# Mutating a minibinder against a Clostridium DUF4280 protein

The target is a DUF4280 domain-containing protein from Clostridium. Its site combines hydrophobic side chains, on strands and adjoining loops, with a number of polar and charged loop residues.

Target sequence: MASEYIVRGAEMKCNCGSNKRKINLPVSHGSYVNEEKCGTTKPILNSDDKTEENISYFGVCPLHGKEEERIDVIDDKGNLISNGKKCKLELGGEWQVTKEDYLVDGKPALTTDSIMFTNCGGIITFLTSGQED

Starting minibinder, 73 residues: LKIKFGMKPEIKNNEKGESFFVLRDENDLVVLIPKYMMEILAEELIKKYEKEGWELKQIEIGDVVKLYFRKKQ

The predicted pose of the binder on its target:
């Protein structure tokens, strides 16, 4: 399976979290997938897109969640998880496995192979590139 | 050493449930560990993969610790 560039809306998950999320890009870097076909609707993310503006918490996390912060969620399977430990989203690292020879606004582009370690023992991975509508 | 395009990625956990990331092909193996886990996991994983027939060639220490192995001949 070939790697694809990550664009706004790519689905990602944390291996300890209950819910997947879509990566957000509030302000485009100015590079786009298939600009002729898609216009500016598929902006590509780069290795600087590692903040809470880009990445939301992944629901509840039994192994690494906040003991004192309990929430109710409906997980990705449709199950109600009551009083679950809220997932800590402590972004501590850099995106790894980026496309080093393709720069978006001077930084390597993210791909479907890219990962990020969190400071709480999780790994964020991509499920989709976001390029599919 | 570098991570090569086309290596097979995999999330792994040790027996304690601690996560790390592995990239491998037939002859090359790269293990990625968050820096804060280096003292906990690096020696364990070096011993593990050397036992499985891999030879450690390089340790790259940054925001992420990368252990570069090559398959023993």
């Amino acid at each position: 399976m070939a790697s694809e560039y990550i664009v706004r809306g790519a689905e990602m998950k944390c291996n300890c979290g209950s819910n997947k999320r879509k990566i957000n890009l509030p302000v485009s870097h100015g590079s786009y997938v298939n600009e002729e076909k898609c216009g500016t609707t598929k902006p590509i993310l780069n290795s600087d897109d590692k903040t809470e503006e880009n990445i939301s918490y992944f629901g509840v996390c039994p192994l690494h969640g906040k003991e004192e912060e309990r929430i109710d969620v409906i997980d990705d399977k449709g199950n109600l998880i009551s009083n679950g430990k809220k997932c800590k989203l402590e972004l501590g690292g850099e995106w790894q496995v980026t496309k080093e020879d393709y720069l978006v606004d001077g930084k390597p582009a993210l791909t479907t192979d890219s990962i990020m370690f969190t400071n709480c023992g999780g790994i964020i991975t991509f499920l989709t590139s976001g390029q599919e509508d | 050493l570098k991570i090569k395009f086309g290596m097979k990625p995999e999330i792994k956990n040790n027996e304690k449930g601690e996560s790390f990331f592995v990239l491998r092909d037939e002859n090359d193996l790269v293990v990625l560990i968050p820096k804060y886990m280096m003292e906990i996991l690096a020696e364990e994983l070096i011993k593990k993969y050397e036992k499985e027939g891999w030879e450690l060639k390089q340790i790259e220490i940054g925001d992420v610790v990368k252990l570069y192995f090559r398959k023993k001949q």

The binder lays its strands across the site, with I11, F21, L32, P34 and V64 together covering the target's I115, F117 and I123. Binder Y36 reaches from the first helix to the target backbone. All structures and binding effects here are computed rather than measured, and reflect how a structure prediction model judges the interface. Each mutant is made from, and compared with, the best design so far.

## 1. I11->K

Binder I11, on the first strand, rests against target I123 and T125. Predicted binding strength for the I11->K mutant is far lower than for the starting design, so isoleucine stays.

The mutant cannot be placed reliably on the target, leaving no contacts to interpret. Lysine probably pays heavily for bringing a charge up to the hydrophobic I123.

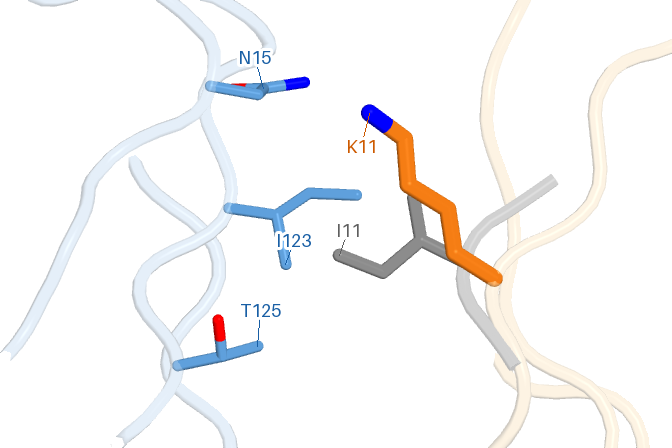
I11->K near target N15, I123 and T125, with the old side chain gray, the new one orange and target residues blue. In every panel, a dashed line is a polar contact in that particular model; a bond that most other predictions lack is treated as absent in the text.

## 2. F21->Y

On the second strand, binder F21 leans on target I115. Following F21->Y, the binder is predicted to bind far more strongly, and this becomes the best design so far.

Tyrosine keeps I115 and also reaches target I123, while binder I11 loses target T125. The ring may sit better across the isoleucines, but no hydrogen bond appears for the hydroxyl, and the contacts hardly explain so large a gain.

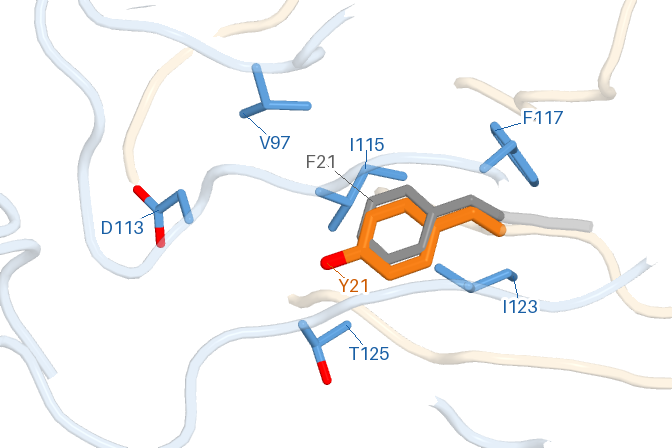
F21->Y among target V97, D113, I115, F117, I123 and T125.

## 3. I11->L

Binder I11 now lies against target I123 alone. In the model, I11->L disfavors binding, and it is not kept.

Leucine still meets I123, but binder Y21 leaves that residue for target V97 and the D113 backbone. Binder L23 also picks up V97, and binder D63 loses its packing with target E94. Moving the branch point of the side chain seems enough to change how the sheet sits.

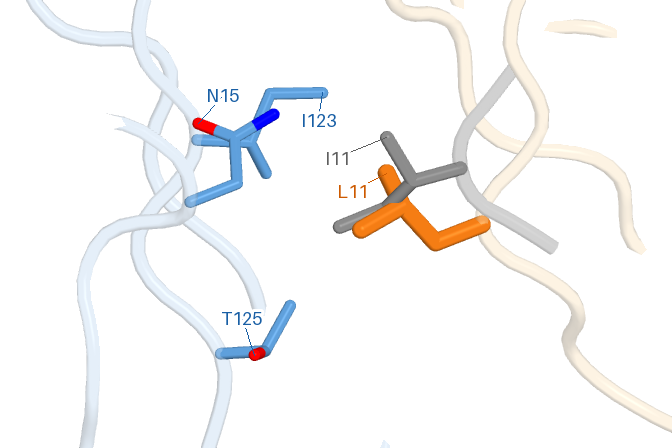
I11->L beside target N15, I123 and T125.

## 4. I33->K

Binder I33, on the third strand, only grazes target F117. If I33->K is introduced, binding is expected to stay about the same, so I33 remains.

Lysine is equally peripheral, which probably lets its charge stay solvated. Hydrogen bonds appear from binder S19 to the target G121 backbone and from binder K66 to target Q96, while binder Y36 loses its bond to target T118, all without net benefit.

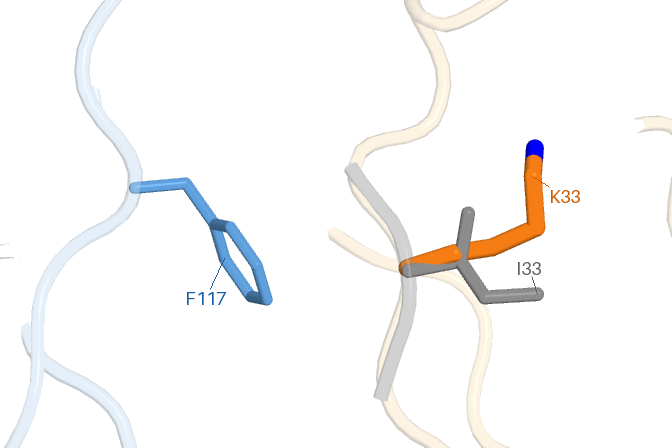
I33->K next to target F117.

## 5. I3->R, I11->V and Y36->F

Binder I3, in a loop, brushes target V97, and binder I11 contacts target I123. Binder Y36 lies against target N119 and hydrogen-bonds to the backbone of T118 and G121. The predicted effect of I3->R, I11->V and Y36->F on affinity is strongly detrimental, and none is kept.

Arginine just reaches target S3, valine retains I123, and phenylalanine retains N119 but lacks the hydroxyl for those hydrogen bonds. Binder Y21 again trades I123 for target V97 and D113. It is tempting to blame the hydroxyl, but this mutant cannot separate the three changes.

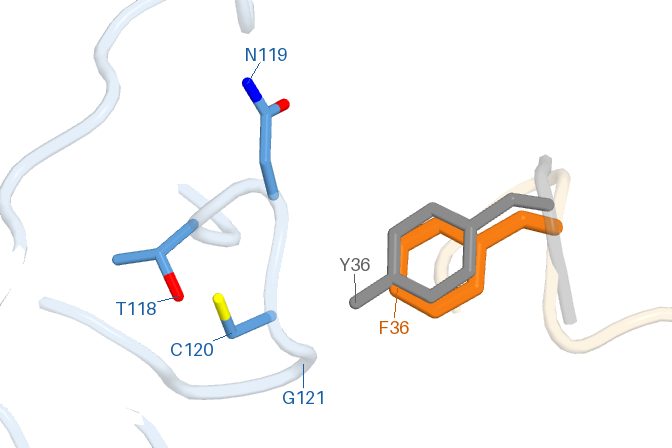
Y36->F beside target T118, N119, C120 and G121.

## 6. P34->E

Binder P34, on the third strand, sits against the ring of target F117. The P34->E mutant is modelled as a far looser binder than the best design so far, and is set aside.

No dependable binding arrangement emerges. Proline offers an aromatic ring a compact nonpolar face, and a flexible, charged glutamate is presumably a poor substitute.

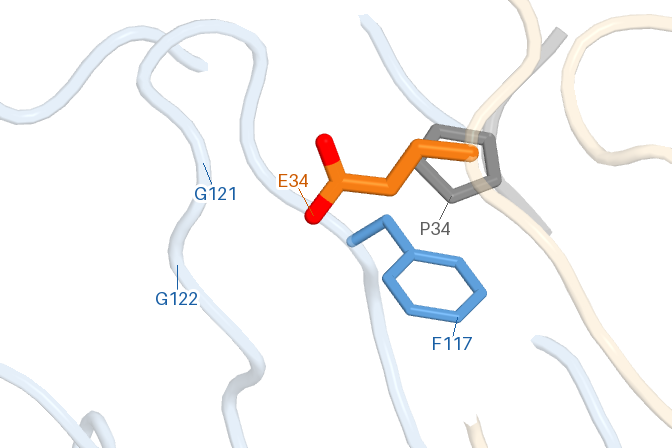
P34->E with target F117, G121 and G122.

## 7. I11->F

Here binder I11, the first strand's contact with target I123, becomes aromatic. Computed binding strength for I11->F is far below that of the best design so far, so I11 stays.

The model finds no convincing placement for this mutant. Since leucine also falls short, hydrophobicity alone seems insufficient, and the ring may be too bulky for a space that suits isoleucine.

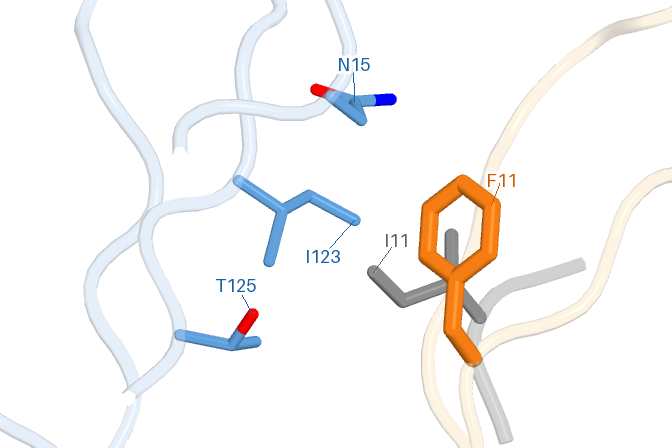
I11->F near target N15, I123 and T125.

## 8. Y21->I, L32->S and V64->S

Binder Y21 covers target I115 and I123, while binder L32 and V64, on the third and fifth strands, both meet target Q96 and F117. Following Y21->I, L32->S and V64->S, predicted binding is much weaker, and all three are dropped.

Isoleucine keeps the tyrosine's partners and adds F117. Both serines still touch F117, with S32 hydrogen-bonding to target Q96 and S64 to target E94. Binder K8 gains a salt bridge to target D113. These polar contacts probably cannot repay the lost nonpolar bulk, though no single mutation can be blamed.

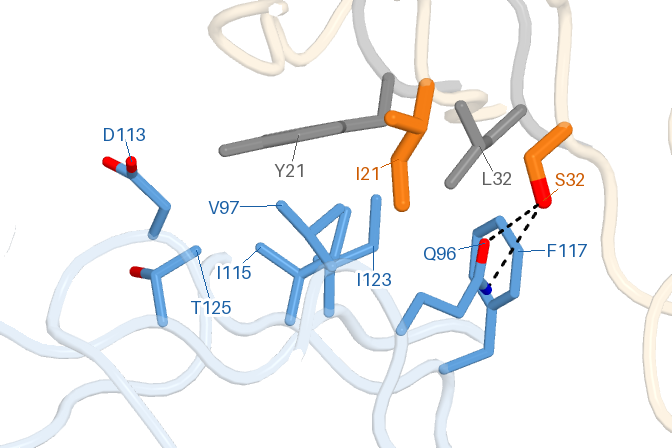
Y21->I and L32->S with target residues including Q96, I115, F117 and I123.

## 9. I3->K

The binder's loop residue I3 makes only glancing contact with target V97. In the prediction, I3->K strongly disfavors binding, and isoleucine is retained.

Lysine instead skims target S3, E4 and Y5, and binder Y21 once more leaves target I123 for V97 and D113. Such light contacts at position 3 explain little. Still, a positive charge here may be unwelcome, which could also account for mutant 5.

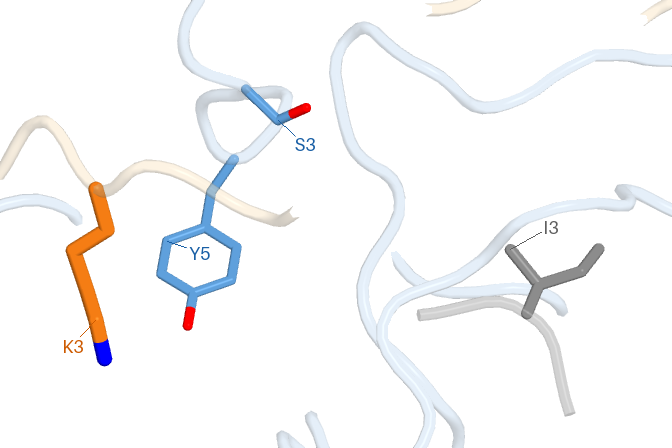
I3->K near target S3 and Y5, with the old binder laid onto the new pose.

## 10. L32->V

Binder L32 spans target Q96 and F117. If L32->V is introduced, binding is predicted to weaken, so leucine stays.

Valine holds F117 but loses Q96, and the binder settles differently. Its P9 and I11 now meet target I115, its K8 pairs with target D113, and its Y21 loses target I123. Leucine's extra reach probably helps seat the sheet.

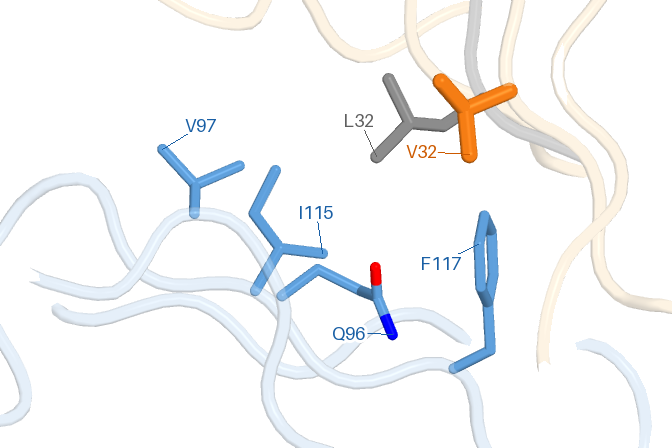
L32->V among target Q96, V97, I115 and F117.

## 11. D63->S

Binder D63, in a loop, lies against target E94 and hydrogen-bonds to its backbone. The expected effect of D63->S on affinity is beneficial, and it joins Y21 in the best design so far.

Serine stays against E94 and hydrogen-bonds to target Q96 instead. The likely advantage is that a small neutral side chain removes the repulsion between neighboring carboxylates while still suiting a polar surface.

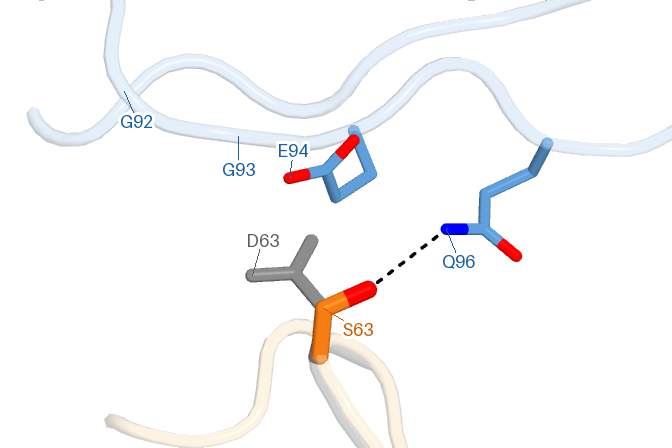
D63->S beside target G92, G93, E94 and Q96.

## 12. Y36->P

Binder Y36 still contacts target N119 and bonds to the backbone of T118 and G121. The Y36->P mutant is predicted to be much looser than the best design so far, and is discarded.

Proline makes no lasting contact with the target. The cause could be the missing tyrosine contacts or proline's constraint on the backbone of the first helix; this mutant alone cannot distinguish them.

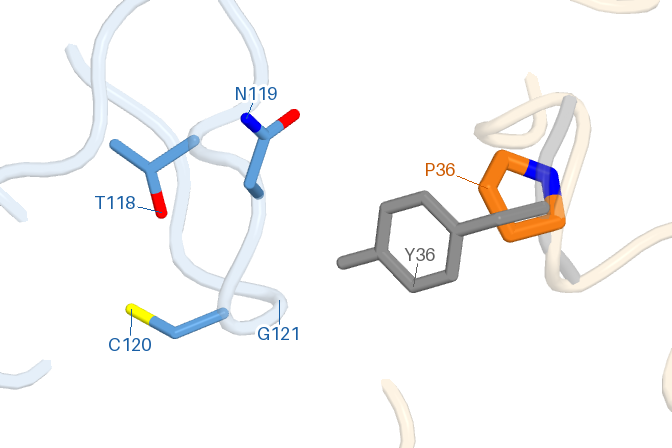
Y36->P near target T118, N119, C120 and G121.

## 13. N13->I

Binder N13, on the first strand, has no consistent partner on the target. Modelled binding strength for N13->I is level with the best design so far, and asparagine is left in place.

Isoleucine only brushes target N15, probably burying too little surface to matter.

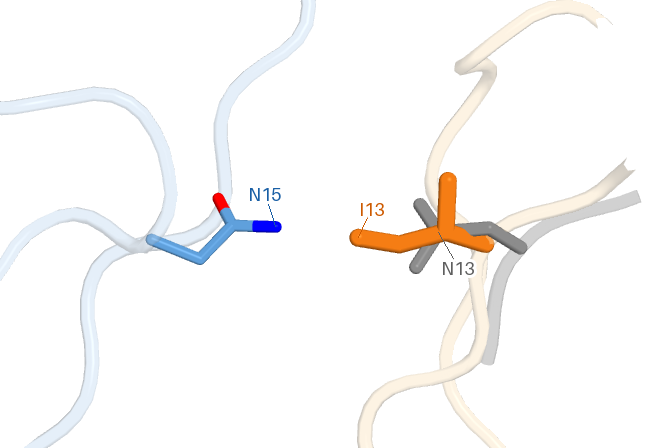
N13->I next to target N15.

## 14. F20->Y

Binder F20, on the second strand, lies at the fringe of target F117 and I123. Following F20->Y, the binder is expected to bind about as strongly as before, and the mutation is not adopted from this mutant.

Tyrosine makes the same faint contacts, and its hydroxyl apparently finds nothing useful on the target.

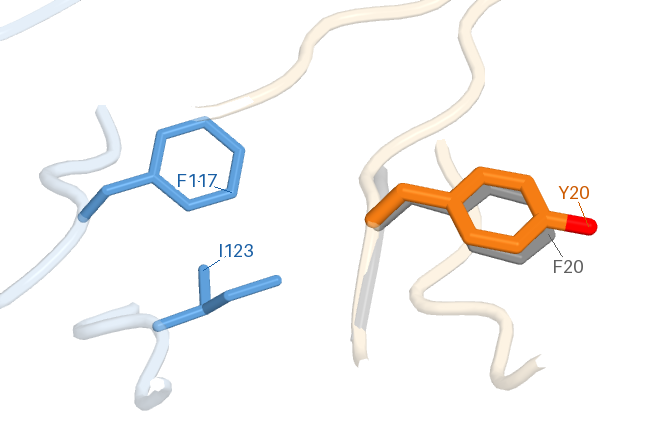
F20->Y beside target F117 and I123.

## 15. F5->E, F20->Y and I33->F

All three binder residues touch the target only lightly: F5, in a loop, at K99, F20 at F117 and I123, and I33 at F117. Together, F5->E, F20->Y and I33->F are predicted to favor binding, and all enter the best design so far.

Glutamate forms a salt bridge with target K99, while both new rings remain marginal. Binder Y21 gains target F117, and binder K66 bonds to target Q96. Binder L32 and S63 release Q96, and S63 also leaves target E94. The salt bridge is a plausible source of the gain, particularly as F20->Y alone is neutral, but neither F5->E nor I33->F is tested separately.

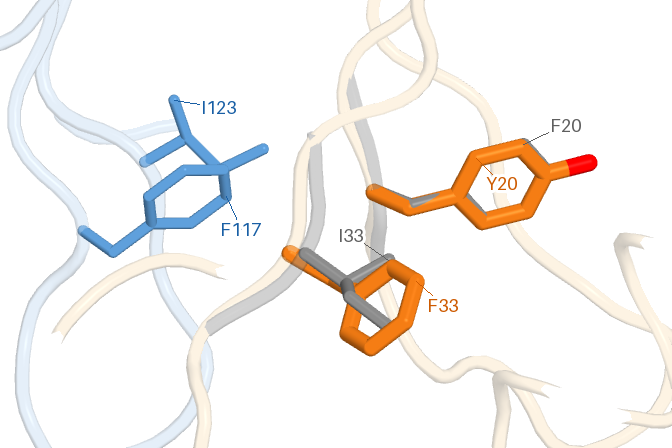
F20->Y and I33->F with target F117 and I123.

## 16. L32->V, F33->W and Y36->H

Binder L32 presses on target F117, binder F33 grazes it, and binder Y36 engages target T118, N119 and G121. The computed effect of L32->V, F33->W and Y36->H on affinity is severely detrimental, so none is carried forward.

Valine and tryptophan keep similar contacts with F117, and histidine keeps N119 without the backbone hydrogen bonds. Binder I3, Y21 and K66 lose target V97, I123 and Q96, respectively. L32->V is unfavorable alone and probably contributes, but each mutation's share is unknown.

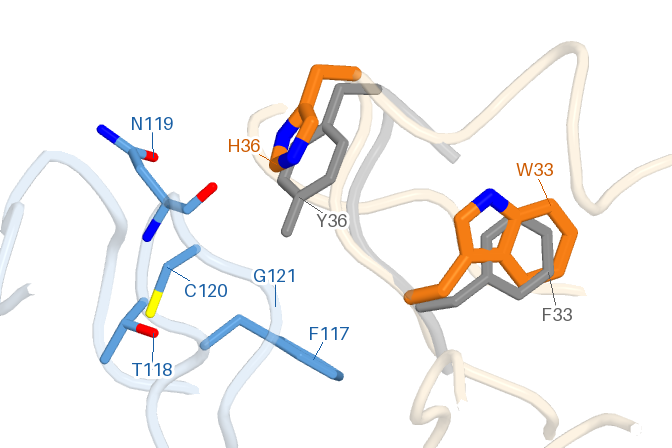
Y36->H and F33->W near target F117, T118, N119, C120 and G121.

## 17. Y36->Q

Binder Y36 again starts against target N119, hydrogen-bonded to the T118 and G121 backbone. The Y36->Q mutant is predicted to be on par with the best design so far, which keeps its tyrosine.

Glutamine makes no persistent target contact, and binder Y21 loses target F117. The tyrosine's hydrogen bonds therefore look dispensable, at least in this background. That suggests proline's penalty comes from its effect on the helix, and that lost hydrogen bonds alone do not explain mutants 5 and 16.

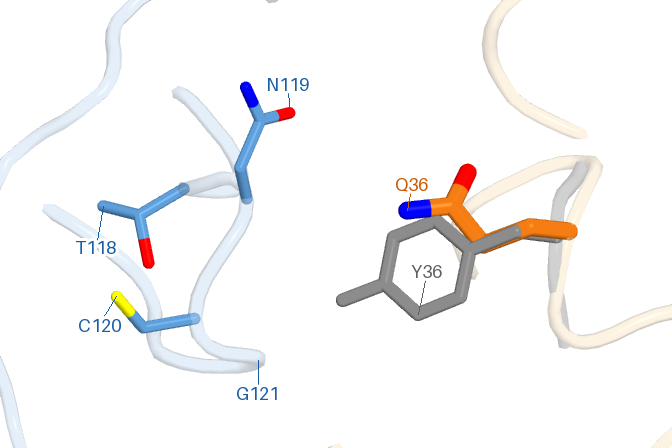
Y36->Q beside target T118, N119, C120 and G121.

## The final design and what the target favors

The best design overall is mutant 15, carrying F5->E, F20->Y, F21->Y, I33->F and D63->S. It is predicted to bind far better than the start, with a confidently modelled interface.

Final sequence: LKIKEGMKPEIKNNEKGESYYVLRDENDLVVLFPKYMMEILAEELIKKYEKEGWELKQIEIGSVVKLYFRKKQ

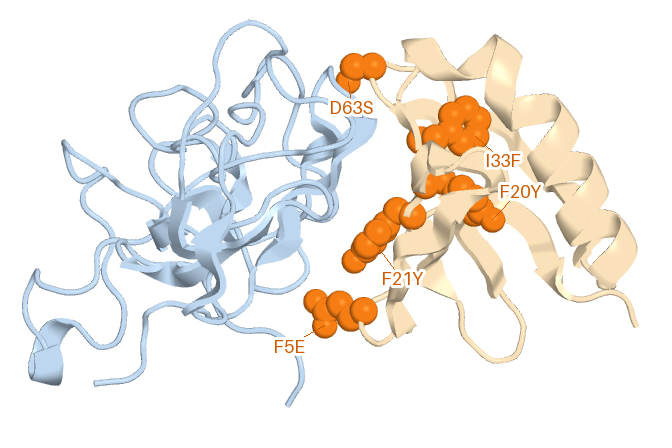
The final complex, with the target pale blue, the binder pale orange and side chains that differ from the start as orange spheres.

The predictions favor a closely fitted, largely nonpolar surface over target I115, F117 and I123. On the binder, that means tyrosine at 21, isoleucine at 11, leucine at 32 and proline at 34. Binder V64 adds to this surface, though it is never changed alone.

Around that core, they favor a small neutral residue over aspartate at binder position 63, near target E94. Glutamate at binder position 5 complements target K99, although its benefit is seen only in combination. Binder positions 13, 20 and 33 tolerate the single mutations tried, and 36 accepts glutamine as well as tyrosine.

The binder changes they disfavor are lysine at 3, lysine or a differently shaped hydrophobe such as leucine or phenylalanine at 11, a shorter side chain at 32, glutamate at 34 and proline at 36.